Researcher: The target is a DNA alkylation repair protein: MATKEILAQLQTLSNEKTYAHNKKVGAGDNQFGVKMGDIRNIAKKIKRDHKLGLELWQTKNIDARLLAILIIDPNKLSIKELEQMVKSIDFAPIADWFNSYIIKDNPNKDLLREKWIDSDNKWIARAGWSLLAGKIARDAESLDLSAILDRIESEMLNAEPEVQWTMNTALAQVGINFPEHRARAISIGEKLGIYRDYPVSKGCTSPFAPIWINEMVSRQKT

The starting minibinder is: MSEFDSFALAVLEMYADELRKRGYDVDDFYEDSEMVEQLVFYLQKEGMSNEEIVEFLIDYMYN

Modeller: Every structure and binding outcome here is computed, not measured.

Researcher: How does predicted affinity change with binder Val11 to Asn and Leu43 to Thr?

Modeller: It falls. Val11 only grazes target Thr205 and Trp212, as Leu43 does target His21. The variant cannot be placed reliably. Polar replacements may weaken the binder's first and second helices, but neither can be blamed individually.

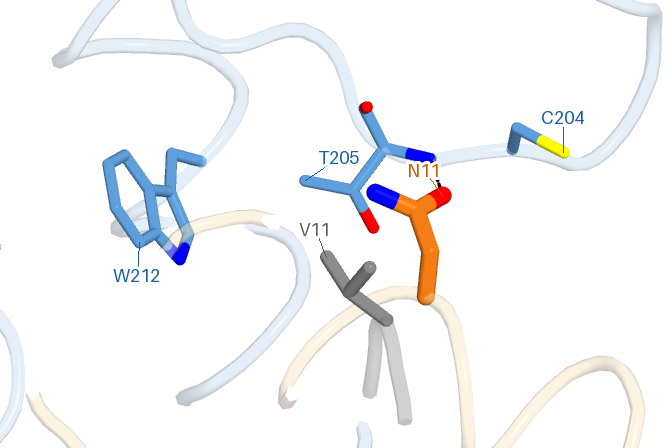
Val11 to Asn beside target Cys204, Thr205 and Trp212, with the old side chain gray, the new one orange and target residues blue. Here and below, any dashes link polar atoms that lie close in one sampled model; some don't hold up in repeat predictions, and the text doesn't count them.

Researcher: Does the Ser49 to Tyr variant bind more tightly than the incumbent, our best design so far?

Modeller: No, less tightly, by prediction. Ser49 sits in a binder loop, just brushing target Ser201. A bulky ring may not fit there, though no dependable structure emerges to confirm that.

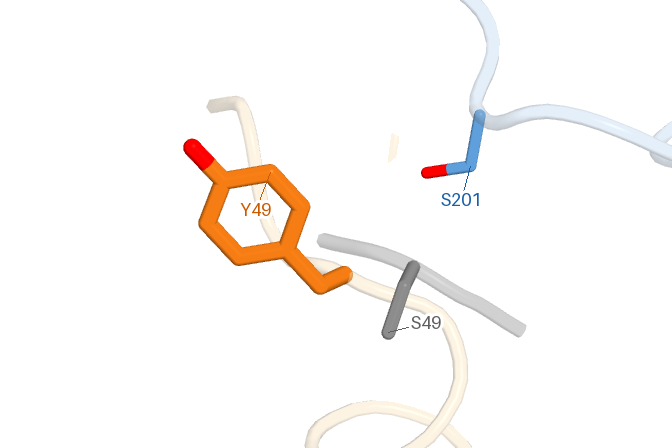
Ser49 to Tyr beside target Ser201.

Researcher: Is Phe41 to Asn better, worse or a tie?

Modeller: Worse, in the prediction. From the binder's second helix, Phe41 lies against target Trp165, Tyr198, Ser206, Pro207 and Trp212, and its backbone hydrogen-bonds to Tyr198. The variant's placement is uncertain, but small, polar Asn probably cannot fill this aromatic pocket.

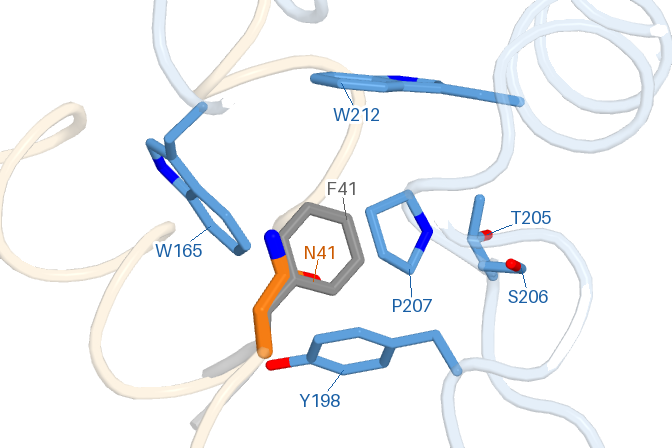
Phe41 to Asn, overlaid on the earlier pose, with target Trp165, Tyr198, Pro207 and Trp212.

Researcher: Would the binder bind better or worse after Tyr60 to Phe?

Modeller: Worse, the model suggests. Tyr60, in the third helix, rests on target Thr18, Lys35 and Met36, with backbone-to-backbone hydrogen bonds to Met36 and Gly37. Phe lacks only the hydroxyl, yet yields no trustworthy pose. The old contacts don't explain why.

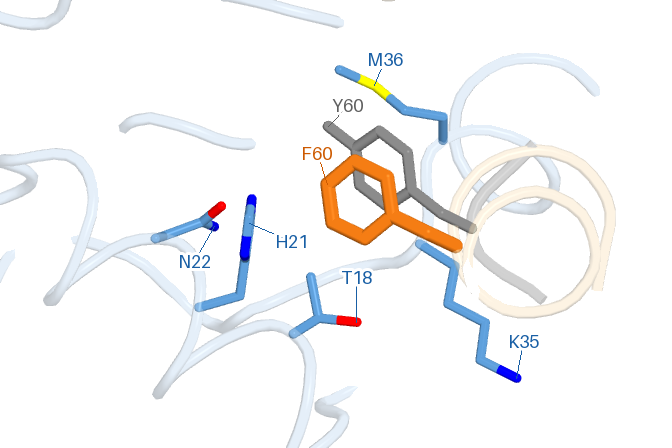
Tyr60 to Phe among target Thr18, His21, Asn22, Lys35 and Met36.

Researcher: What happens to predicted affinity with Phe7 to Asn?

Modeller: It holds steady, so the starting design remains the incumbent. Phe7, in a binder loop, contacts target Thr169 and Gln173. With Asn the binder shifts, and this residue meets target Thr205, Pro207 and Trp212, bonding backbone to backbone with Thr205. Binder Glu37 meanwhile leaves target Trp212. Gains and losses plausibly cancel.

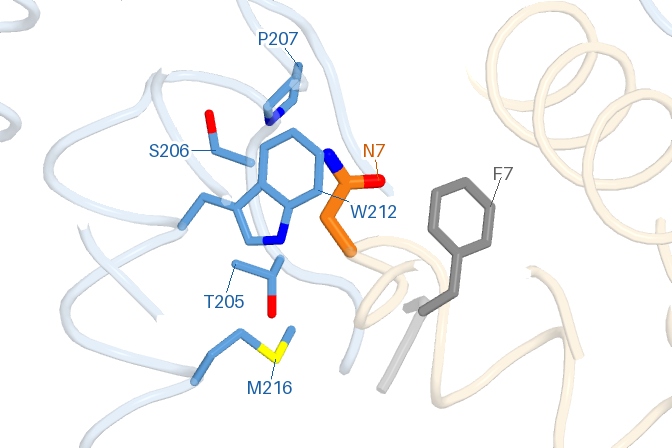
Phe7 to Asn, with the old binder overlaid on the new pose, near target Thr205, Pro207 and Trp212.

Researcher: Does the Tyr42 to Asp variant bind more tightly than the incumbent?

Modeller: Yes, far more tightly by prediction, and it becomes the incumbent. Both side chains touch target Val25 from the second helix, so the local contact doesn't explain the gain. The binder repositions, however: its Phe7 trades target Thr169 and Gln173 for Trp165 and Tyr198, and its Asp5 backbone hydrogen-bonds to target Trp212. Perhaps the smaller residue permits a pose with better aromatic packing.

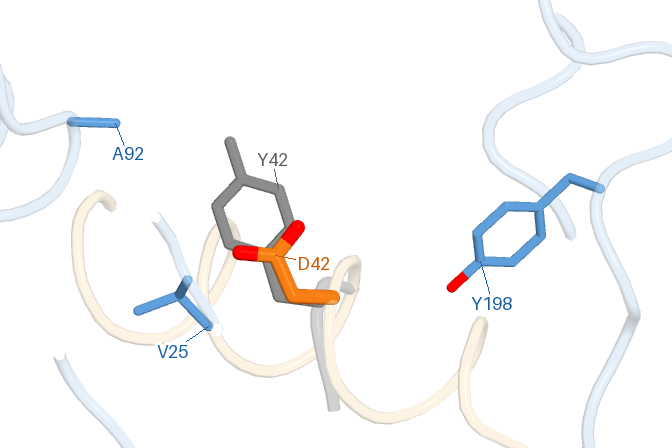
Tyr42 to Asp near target Val25, Ala92 and Tyr198.

Researcher: Better, worse or tie for Glu31 to Lys with Phe56 to Tyr?

Modeller: Far better, as modelled, and both join Asp42 in the incumbent. On the second helix, Lys31 keeps Glu31's contacts with target Ser100 and Tyr101 and adds a salt bridge to target Asp105. On the third, Tyr56 keeps Phe56's packing against target His21, hydrogen-bonds to it and reaches target Lys17. Complementary charge and the new hydroxyl may both help, but their shares cannot be separated.

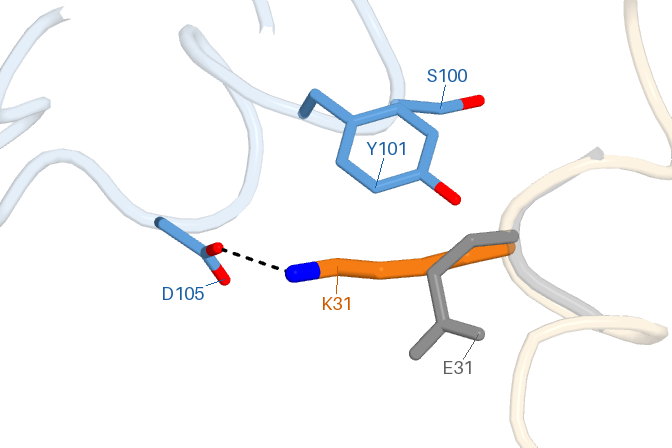
Glu31 to Lys with target Ser100, Tyr101 and Asp105.

Researcher: How does predicted affinity respond to Asp5 to Asn plus Phe7 to Trp?

Modeller: It stays about level, and neither is kept. Both loop positions retain their contacts. Asn5 adds a hydrogen bond to target Gln173 and touches target Ile176, while the larger Trp7 reaches target Tyr198. These additions apparently contribute little.

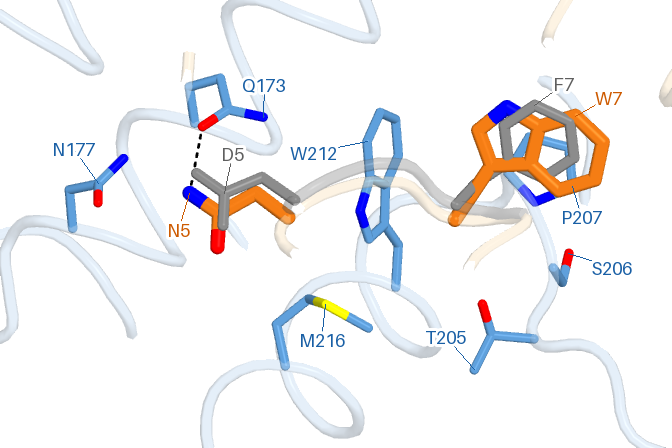
Phe7 to Trp and Asp5 to Asn near target Gln173, Thr205, Pro207 and Trp212.

Researcher: Does Ala10 to Pro with Lys31 to Arg tighten binding?

Modeller: No, predicted binding is about as tight. In the first helix, Ala10 and Pro10 alike merely skim target Gly203 and Arg219. Arg31 preserves the salt bridge to target Asp105, which may explain the tie, although binder Phe7 loses its backbone hydrogen bond to target Thr205.

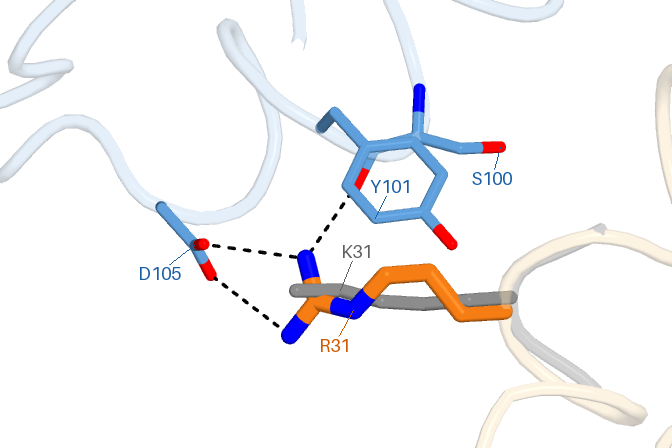
Lys31 to Arg with target Ser100, Tyr101 and Asp105.

Researcher: How would you label Asp28 to Glu with Met61 to Gln?

Modeller: Far worse, by prediction. Asp28, on the second helix, forms a salt bridge with target Arg40, whereas the longer Glu pairs with target Lys44. Met61, on the third, nestles against target Met36 and Trp97; Gln loses Trp97 while gaining a backbone bond to target Gly37. The redirected charge, the lost hydrophobic contact or both could be responsible.

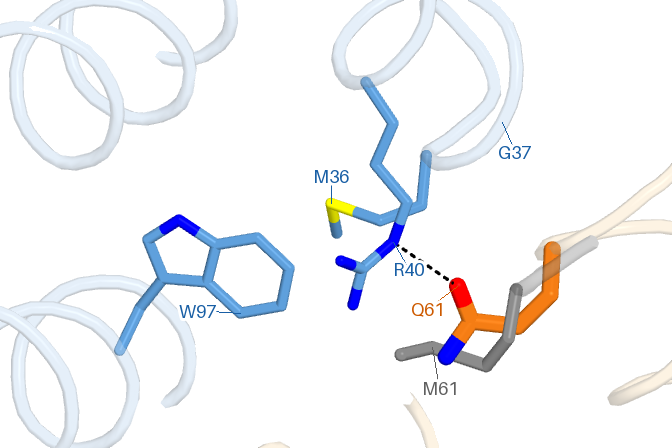
Met61 to Gln near target Met36, Gly37, Arg40 and Trp97.

Researcher: Would binding be better or worse after Asp32 to Glu and Tyr56 to Glu?

Modeller: It is expected to be much worse. On the second helix, Glu32 retains Asp32's salt bridge to target Arg40 and its contacts with Trp97 and Tyr101. Glu56 pairs with target Lys17 but gives up the ring's packing and the hydrogen bond to target His21. That makes position 56 the likelier cause, though neither replacement is tested alone.

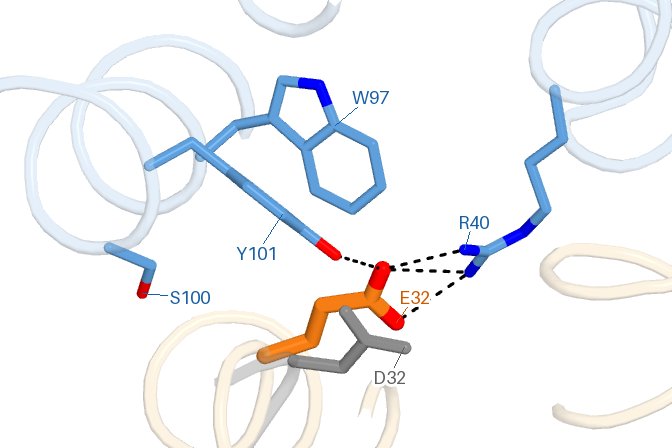
Asp32 to Glu with target Arg40, Trp97, Ser100 and Tyr101.

Researcher: Describe the change in predicted affinity from Asp59 to Glu with Met61 to Arg.

Modeller: It falls sharply. In the third helix, Asp59's salt bridge to target Lys35 gives way to a backbone hydrogen bond. Arg61 still touches target Met36 and gains backbone bonds, but loses target Trp97, as Gln did. This hints that the patch prefers a hydrophobic partner, though each Met61 replacement comes with another change.

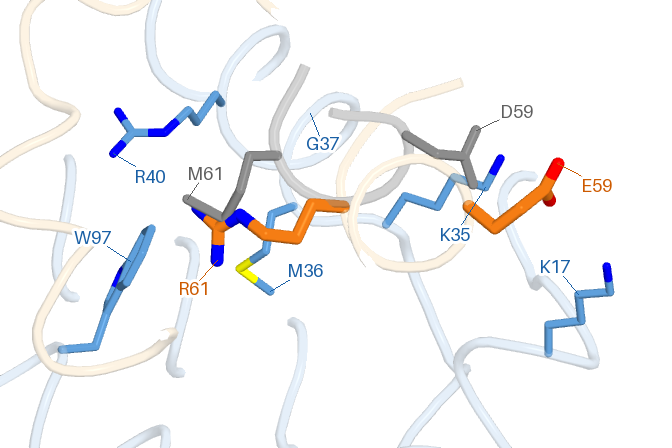
Met61 to Arg and Asp59 to Glu near target Lys35, Met36, Gly37 and Trp97.

Researcher: Does Phe7 to Trp alone give tighter binding than the incumbent?

Modeller: No, modelled binding is about the same. Either ring lies against target Trp165, Ser206, Pro207 and Trp212. Trp adds target Tyr198, but binder Gln44 stops packing there. Phe seems large enough already.

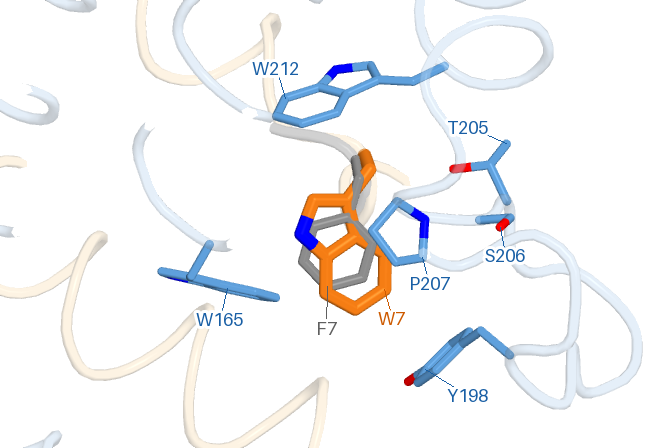
Phe7 to Trp among target Trp165, Tyr198, Pro207 and Trp212.

Researcher: Is Asp5 to Asn alone better, worse or a tie?

Modeller: A predicted tie. Asn adds contacts with target Ile176 and Met216 and keeps the hydrogen bond to target Trp212. That bond uses the binder's backbone, which may be why the charge matters little.

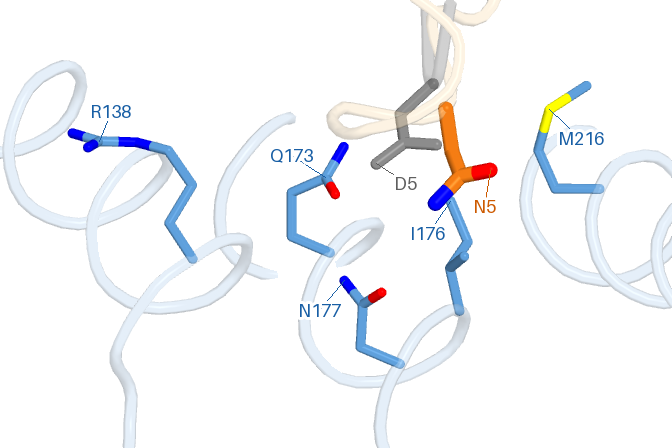
Asp5 to Asn near target Gln173, Ile176, Asn177 and Met216.

Researcher: Would the binder bind better or worse after Lys31 to Arg by itself?

Modeller: Neither; predicted binding is similar. Both residues touch target Tyr101 and pair with target Asp105, and Arg adds a hydrogen bond to the backbone of target Ser100. Either positive side chain appears to serve.

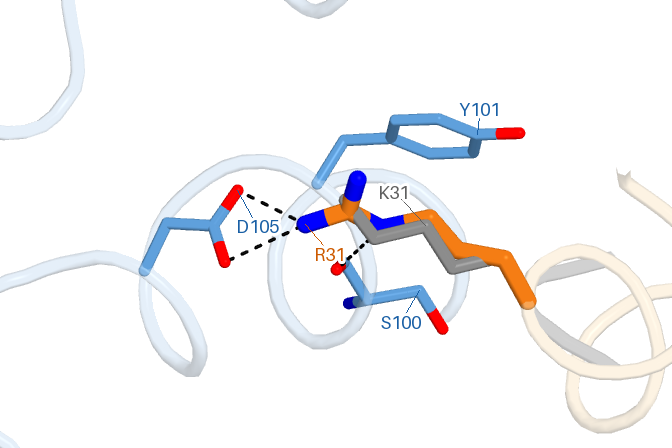
Lys31 to Arg beside target Ser100, Tyr101 and Asp105.

Researcher: What does Gln38 to Trp do to predicted affinity?

Modeller: It lowers it. Gln38, in the second helix, hydrogen-bonds to target Arg126 and touches target Trp165. Trp adds packing against target Val25, Ala92 and Pro93 but forfeits that bond, and binder Met61 loses target Trp97. The extra bulk probably costs more than it supplies.

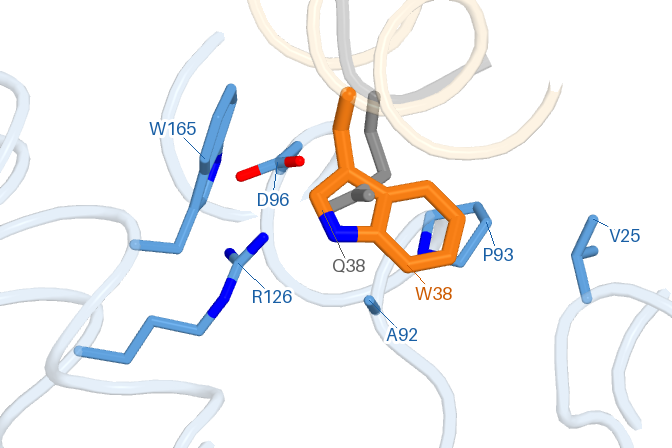
Gln38 to Trp among target Val25, Ala92, Pro93, Arg126 and Trp165.

Researcher: Which design is best overall?

Modeller: The one carrying Glu31 to Lys, Tyr42 to Asp and Phe56 to Tyr, predicted to bind far better than the start: MSEFDSFALAVLEMYADELRKRGYDVDDFYKDSEMVEQLVFDLQKEGMSNEEIVEYLIDYMYN

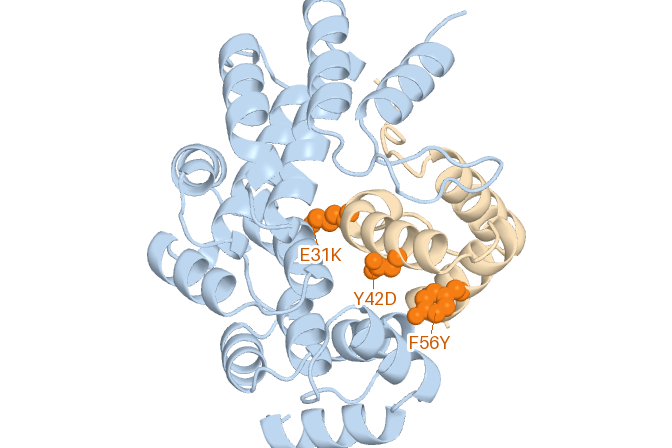
The final complex, with the target pale blue, the binder pale orange and side chains that differ from the start as orange spheres.

Researcher: What does this target want from a binder?

Modeller: The predictions favor binder Phe41 in the aromatic pocket around target Trp165 and Tyr198, with Asp rather than Tyr at neighboring position 42. On the third helix, they favor Tyr56 against target His21, Tyr60 against target Met36, and probably hydrophobic Met61 against target Trp97.

Among polar contacts, they favor Lys or Arg at binder position 31 facing target Asp105, and Gln38 bonding to target Arg126. The best design also keeps short acids: Asp28 and Asp32 for target Arg40, and Asp59 for target Lys35. Support for these acids, Tyr56, Met61 and the positive charge at 31 comes from paired replacements, so it is less certain.

Binder positions 5, 7 and 10 appear tolerant of the changes tried. The predictions discourage bulky rings at 38 or 49, removing the ring at 41 or the hydroxyl at 60, and making 11 and 43 polar together.